The starting design was a nanobody directed at a glutaredoxin-like domain (DUF836) from Pseudomonadota. All structures and outcomes described here came from prediction, and none from experiment.

Target sequence: MLNLTLYTRLDCHLCEDMQQALMPLQTEYGFSLHIVDIDADDHLRVLYNERIPLLMAGEQEICSYVLNETMLRNFLSK

Starting nanobody: QVQLQESGGGLVQAGGSLRLSCAASGSISSIITMGWYRQAPGKEREFVATISYRGSTLYADSVKGRFTISRDNAKNTVYLQMNSLKPEDTAVYYCAVAALRSRNSPPFDDYWGQGTQVTVSS

In silico complex, binder last:
């Protein structure tokens, strides 16, 4: 099972859009999703403040800002 | 952590209606998306509907036009109005929420309810 991390923050419309779009895909492809508030950690805020929403598989970026389903499927098929 | 309590399931004739509710409580800093999934006997769990904090909705094709999702942000409660029910809608319906977590939260916690049975007889 692939574990994905979505880096987000409160009051972020793009973050809500990406997270919402991932919900149906989670059951279709069977990945786990961990949603992380970058503002709860100064280190994460410094790293990701200009890059959210950011979808990661471990250290590999899948997509940012808008969900790229083609990129996601490519990662999940590996 | 987060506790989810579903209610509103039951037995209904085909063509009938039910309204499901799910209230979230506990250690929630911000719930961003709430939704419903279902699992029929012998099948994998499938997506039904989601609603974002700002009210944007998304539905599975199989329920579009028949089901309406809504939420009350002040109560952290999501609703699913199910109309024109069919025997194929028979399943356990699970509430799910996506909430922001701190970095120190367990990475594998899923916020799912216990489920509520919906049975649609022909």
């Amino acid at each position: 099972m692939l574990n994905l991390t979505l880096y987000t923050r409160l009051d972020c419309h793009l973050c809500e859009d990406m997270q919402q779009a991932l919900m149906p895909l989670q059951t279709e492809y069977g990945f786990s999703l961990h949603i992380v508030d970058i503002d709860a950690d100064d280190h994460l805020r410094v790293l990701y403040n200009e890059r959210i929403p950011l979808l990661m598989a471990g250290e590999q970026e899948i997509c940012s800002y808008v969900l790229n389903e083609t990129m996601l499927r490519n990662f999940l098929s590996k | 952590q987060v506790q989810l309590q579903e209610s509103g399931g039951g037995l209904v004739q085909a063509g009938g209606s039910l309204r499901l509710s799910c209230a979230a409580s506990g250690s929630i800093s911000s719930i961003i998306t709430m939704g419903w999934y279902r699992q029929a006997p012998g099948k994998e769990r499938e997506f039904v509907a989601t609603i974002s904090y700002r009210g944007s909705t998304l539905y599975a094709d199989s329920v579009k036009g028949r089901f309406t999702i809504s939420r009350d942000n002040a109560k952290n409660t999501v609703y699913l109005q199910m109309n024109s029910l069919k025997p194929e809608d028979t399943a356990v319906y699970y509430c799910a929420v996506a909430a922001l977590r701190s970095r120190n939260s367990p990475p594998f916690d899923d916020y799912w309810g216990q489920g509520t049975q919906v049975t649609v007889s022909s």

Residues are numbered sequentially along each chain, without an antibody numbering scheme. The nanobody lay against a helical stretch of the target. In CDR1, I32 and T33 met target Q19. In CDR2, T50 and S56 hydrogen-bonded to target Q20, and R54 formed a salt bridge with target E16. Framework residues Y37 and F47 covered target M23, P24 and T27, while CDR3 reached target L10, I35, D37 and L44.

Each mutant was compared with the template, meaning the best design up to that point.

## Y53S/L58K/A98W

In CDR2, Y53 grazed target E16 and L58 rested on target P24. In CDR3, A98 only brushed target Q19 and I35. There was reason to expect stronger binding from these swaps, and the mutant became the template.

The pose shifted. S53 hydrogen-bonded to target E16, K58 lay along target Q20, and W98 met target M23, a good hydrophobic partner for a large ring. Binder P106 gained a backbone hydrogen bond with target D37, while binder Y37 lost target M23. No one swap could be credited from this mutant alone.

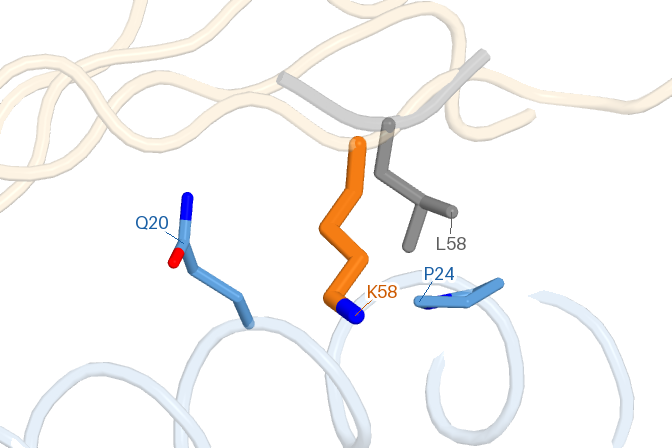
L58K near target Q20 and P24, with the old side chain in gray, the new one in orange and target residues in blue. Each close-up shows one of several predicted models, with close polar atoms joined by dashes; the description keeps to bonds found in a majority of the models.

## S52T

S52, in CDR2, sat against target E16. With S52T, the predicted hold on the target loosened.

Threonine kept that contact and reached target Q20, to which binder T50 now hydrogen-bonded. However, binder T33 lost its packing against target Q19, and binder Y37 against target T27. The added methyl group may have nudged its neighbors out of place.

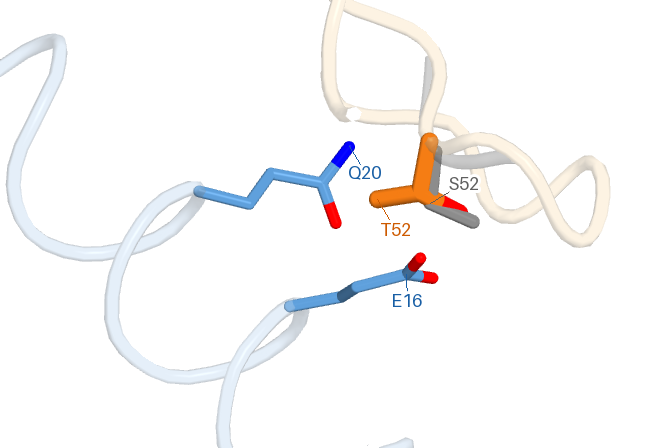
S52T beside target E16 and Q20.

## S53M/R54G/N104Q

S53 hydrogen-bonded to target E16, and R54 touched target H13 and formed a salt bridge with D17. N104, in CDR3, skimmed target A40. The verdict on these swaps was a probable large impairment.

The mutant could not be placed reliably on the target. Removing both a hydroxyl and a positive charge from beside an acidic patch was a plausible cause, though the swaps were not separated.

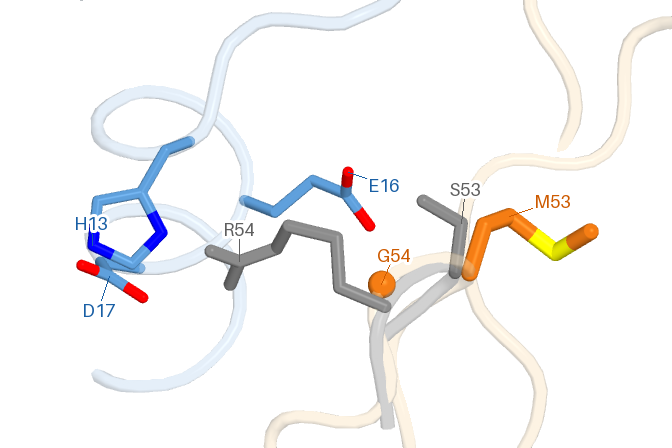
R54G and S53M laid onto the template's pose, near target H13, E16 and D17.

## F108W

In the template, F108 of CDR3 nestled against target L10, I35, V36 and D37, and its backbone hydrogen-bonded with that of I35. F108W was expected to weaken binding.

The pose moved, leaving tryptophan against target Q26, and binder P106 lost target D37 and A40. The larger ring probably suited the original site less well.

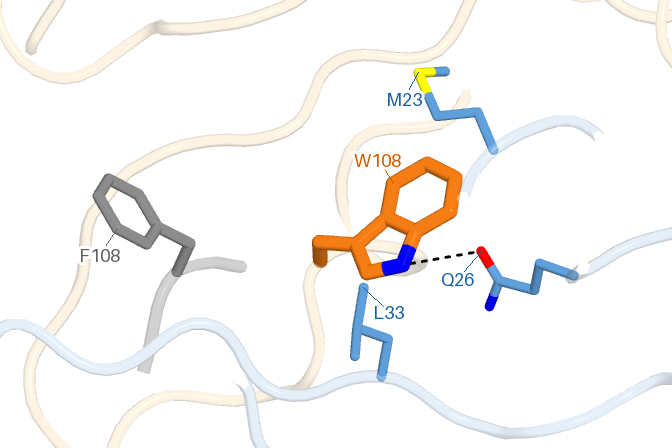
F108W with the old binder laid onto the new pose, showing target M23, Q26 and L33.

## S29Y

S29, in CDR1, had no lasting contact with the target. With S29Y, the modelled hold tightened, and this mutant became the template.

Tyrosine just reached target L10. Its ring may have helped shelter that hydrophobic residue, but so light a touch did little to explain the gain.

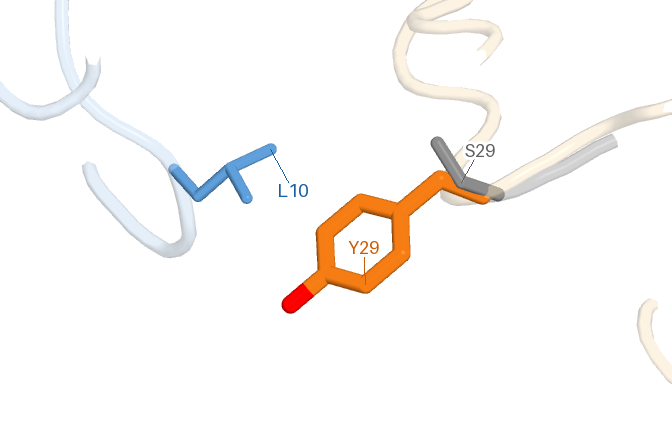
S29Y and target L10.

## T50Y/S53K/R54Q

These swaps all fell in CDR2, where T50 lay against target Q20 and M23, S53 hydrogen-bonded to target E16, and R54 leaned on target H13. The probable effect was a severe impairment.

No dependable pose emerged. Tyrosine and lysine may have crowded the helix where small residues had fitted, and the loss of arginine could also have contributed.

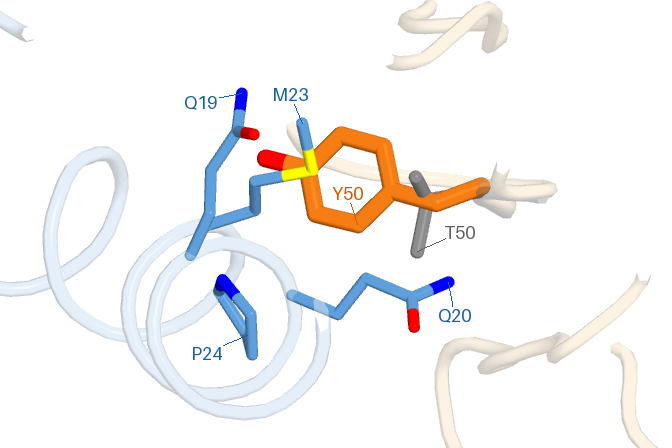
T50Y laid onto the template's pose, with target Q19, Q20, M23 and P24.

## S53Y

This swap restored the starting tyrosine in place of the CDR2 serine that hydrogen-bonded to target E16. There was reason to expect much weaker binding.

The mutant found no convincing position. Tyrosine had been accommodated in the starting design, so the shifted pose apparently called for a small polar residue here. That fitted the methionine and lysine mutants too, although both carried other swaps.

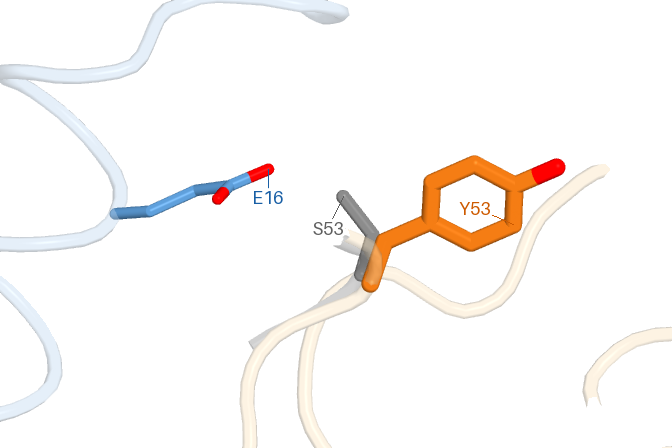
S53Y next to target E16.

## W98A/R101P/P106R

Within CDR3, W98 covered target M23 and I35, and R101 had no steady partner. P106 touched target A40 and made a backbone hydrogen bond with D37. With these swaps, the predicted hold loosened greatly.

The complex could not be modelled with confidence. Alanine gave up a broad hydrophobic surface, and adding one proline while removing another may have reshaped the loop. Either could have been responsible.

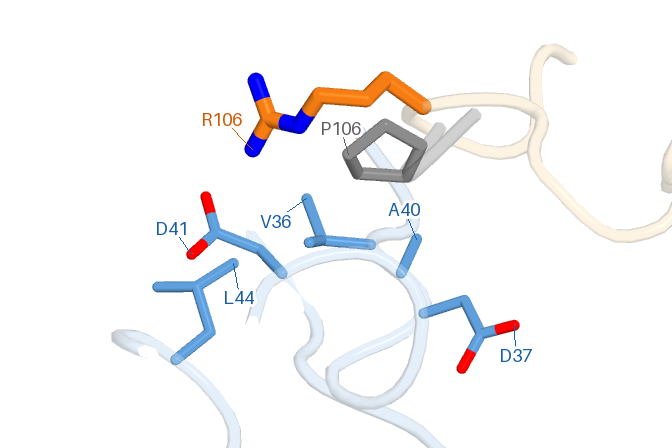
P106R among target V36, D37, A40, D41 and L44.

## T50N

T50, in CDR2, rested against target Q20 and M23. T50N came out as a probable impairment.

Asparagine hydrogen-bonded to target Q20, including its backbone, but left target M23, as did binder T33 and F47. The new polar contacts apparently did not repay the lost packing around the methionine.

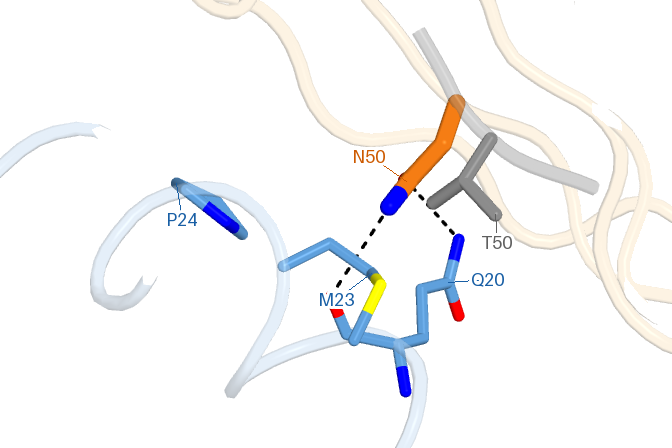
T50N with target Q20, M23 and P24.

## Y29I

Y29, in CDR1, lightly touched target L10. Y29I was expected to make binding far weaker.

Isoleucine found no stable partner, and binder P106 came away from target A40. These small changes did not account for so large a drop. Still, tyrosine had now outperformed both serine and isoleucine, suggesting that its reach or its ring mattered.

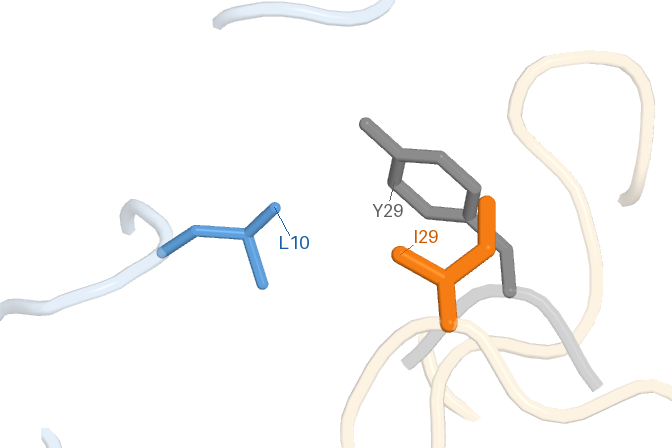
Y29I and target L10.

## L100I

L100, in CDR3, pressed against target L10 and D37. With L100I, the computed hold slackened sharply.

No trustworthy pose remained. Isoleucine is as large and hydrophobic as leucine but branches closer to the backbone, so the problem was probably shape, either at the contact or within the loop.

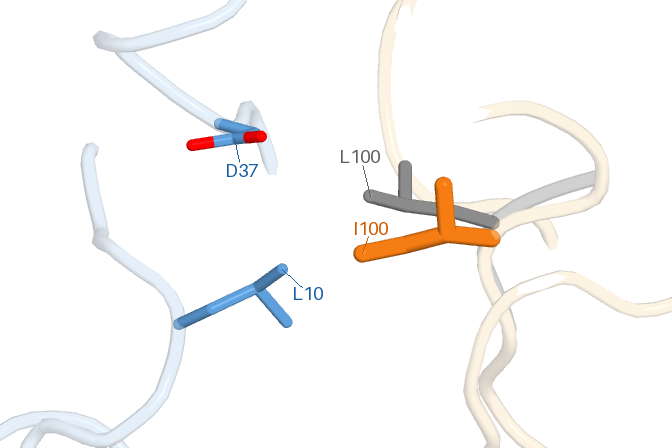
L100I laid onto the template's pose, beside target L10 and D37.

## S52T/N104W/F108W

S52 in CDR2 touched target E16. In CDR3, N104 grazed target A40 and F108 spanned target L10, I35, V36 and D37. Together, the swaps were a probable major impairment.

T52 again reached target Q20, and W104 made no lasting contact. W108 kept target L10 and I35 but lost V36 and D37, while binder T33 lost its packing against target Q19 and M23. S52T and F108W had each been unfavorable alone, so their costs may have combined.

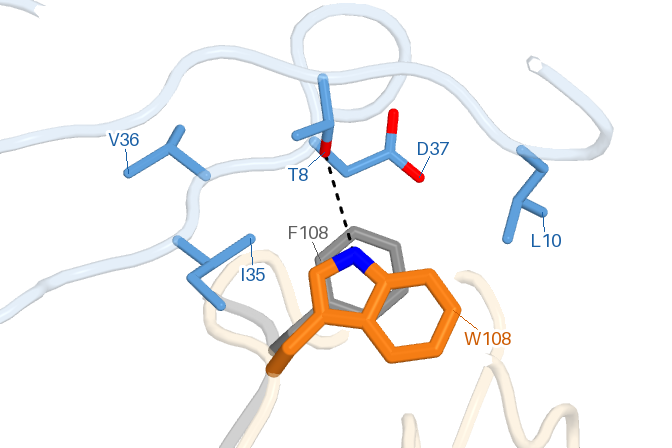
F108W among target T8, L10, I35, V36 and D37.

## T50V

Here valine replaced the CDR2 threonine lying against target Q20 and M23. There was reason to expect a steep fall in binding strength.

The mutant had no reliable placement. Valine nearly matches threonine in shape but lacks its hydroxyl, which suggested a need for polarity beside target Q20, even though the template showed no hydrogen bond there. Asparagine, polar but differently shaped, had cost less.

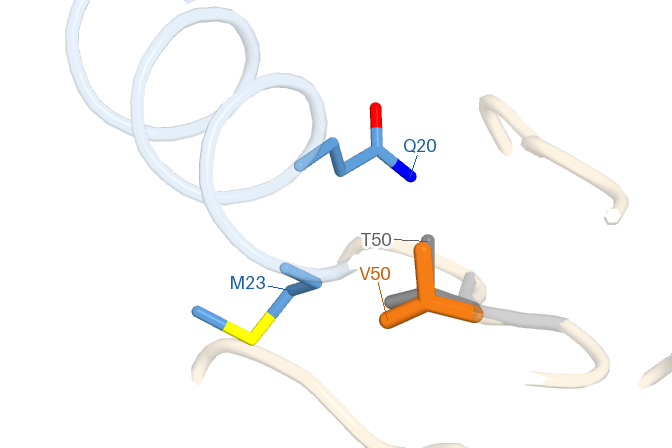
T50V beside target Q20 and M23.

## F108M

The CDR3 residue F108 contacted target L10, I35, V36 and D37. With F108M, the predicted hold became far looser.

Methionine kept the backbone hydrogen bond and packing with target I35 but lost the rest, and binder W98 slipped off I35. With tryptophan also unfavorable, the site seemed to want a flat ring of phenylalanine's size.

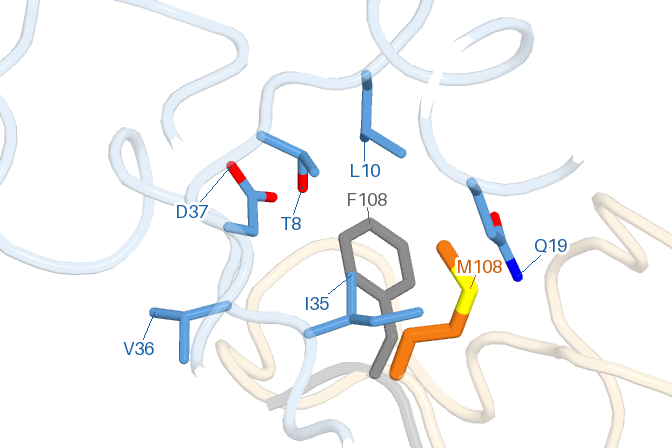
F108M with target T8, L10, Q19, I35, V36 and D37.

## I51M/L100I/P107G

I51, in CDR2, brushed target Q20. In CDR3, L100 lay on target L10 and D37, and P107 skimmed target I35 and V36. This combination was a probable large impairment.

No credible pose was found. L100I had done the same alone, so little could be learned about the other swaps, although glycine may have made the loop floppier.

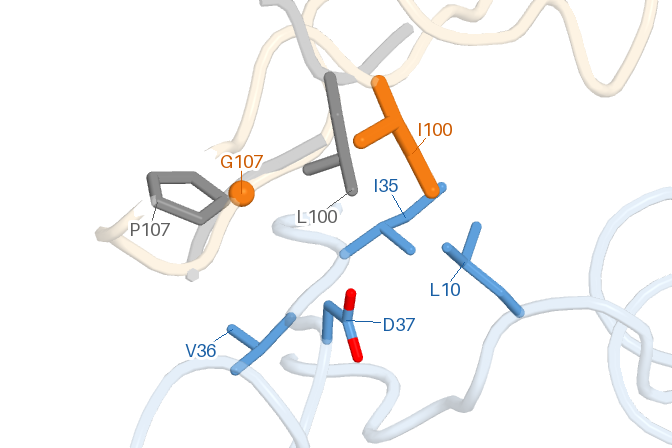
L100I and P107G near target L10, I35, V36 and D37.

## T33F

T33, in CDR1, hydrogen-bonded to target Q19 and touched both Q19 and M23. T33F was expected to strengthen binding, and the mutant became the template.

Phenylalanine spread across target E16, Q19, Q20 and M23. Binder F47 and T50 gained hydrogen bonds involving the backbone, with target T27 and Q20 respectively, while binder S52 and S53 gave up contacts with target E16. Even polar side chains have stretches of carbon that a ring can lie on, and covering these and the methionine probably outweighed the lost hydrogen bonds.

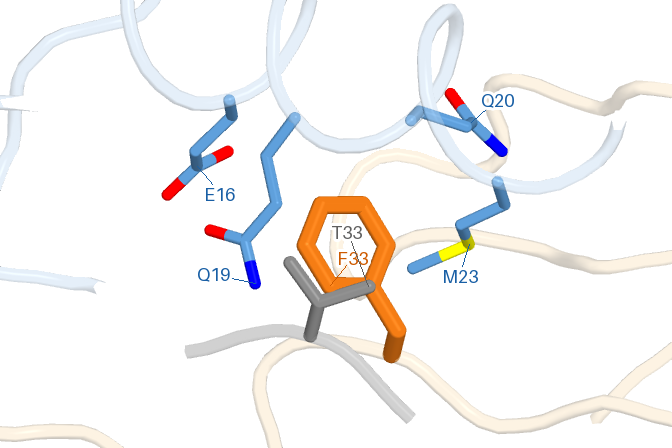
T33F against target E16, Q19, Q20 and M23.

## F33L/T50Y/K58S

F33 in CDR1 covered target E16, Q19, Q20 and M23. In CDR2, T50 hydrogen-bonded to target Q20 and touched M23, while K58 lay along target Q20 and P24. With these swaps, the modelled hold weakened drastically.

The mutant could not be confidently positioned. Every swap altered a neighbor of target Q20, so the fit there was likely disrupted, but none could be singled out.

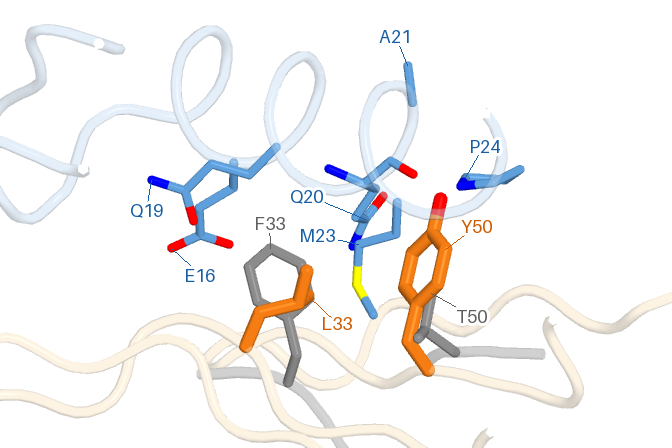
F33L and T50Y with target E16, Q19, Q20, A21, M23 and P24.

## F33W

This swap enlarged the CDR1 ring lying across target E16, Q19, Q20 and M23. F33W was judged a probable severe impairment.

No dependable complex resulted. The space that accepted phenylalanine was presumably too tight for tryptophan's fused rings.

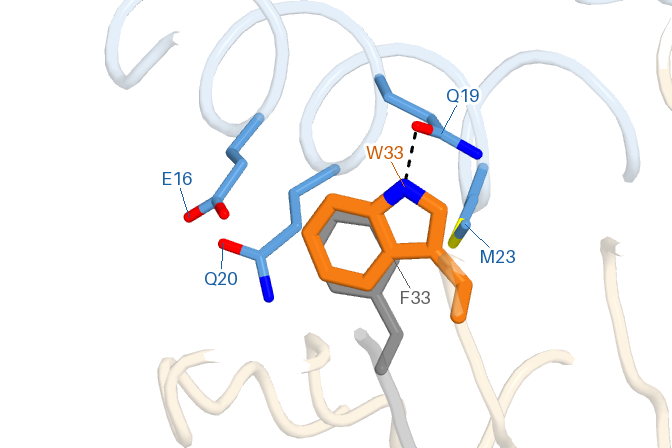
F33W near target E16, Q19, Q20 and M23.

## P107R

P107, in CDR3, rested on target I35. There was reason to expect weaker binding from P107R.

Arginine only grazed target H34, I35 and V36. Binder P106 and F108 regained backbone hydrogen bonds with target D37 and I35, but binder F47 lost its bond to target T27. Proline's compact, rigid ring may have suited this hydrophobic spot better than a long charged chain.

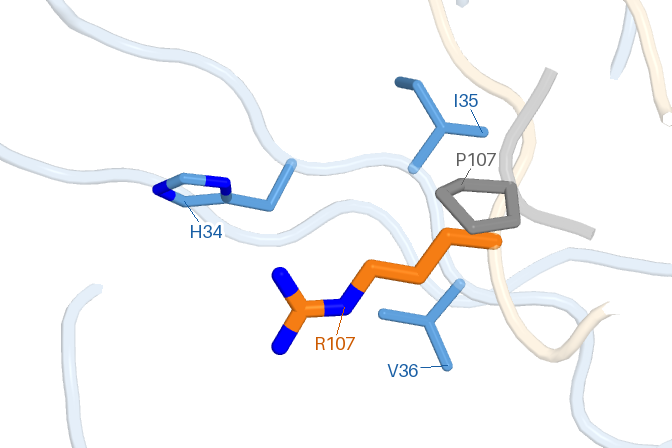
P107R beside target H34, I35 and V36.

## What the target wanted

The best design overall was the T33F mutant, carrying S29Y/T33F/Y53S/L58K/A98W relative to the start. It was predicted to bind far better than the starting nanobody, with moderate confidence in its interface.

Final nanobody: QVQLQESGGGLVQAGGSLRLSCAASGSIYSIIFMGWYRQAPGKEREFVATISSRGSTKYADSVKGRFTISRDNAKNTVYLQMNSLKPEDTAVYYCAVWALRSRNSPPFDDYWGQGTQVTVSS

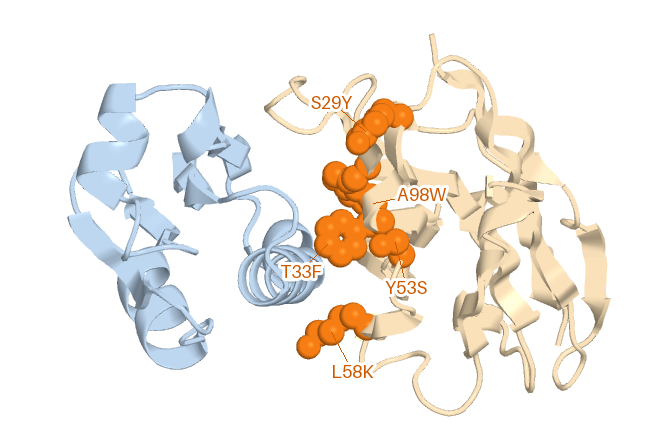
The whole final complex, with the target in pale blue, the binder in pale orange and side chains that differ from the start as orange spheres.

The predictions favored aromatic cover for target M23, supplied by binder F33, F47 and W98, with F47 and Y37 extending to target T27. Around target Q20 they favored small hydroxyl-bearing residues, binder T50 and S56, with K58 lying alongside. Binder R54 provided a positive charge for target E16 and D17, and serine was preferred at neighboring positions 52 and 53. Target L10 and I35 were best met by the hydrophobic shapes of binder L100, P107 and F108. Tyrosine was favored at binder position 29, for reasons the contacts left unclear.

The predictions argued against tryptophan at binder positions 33 and 108, bulk at 52 and 53, and replacing the threonine at 50. Even mild-looking swaps such as L100I, T50V and F108M carried large predicted costs, suggesting that a binder had to match this surface closely in both shape and polarity.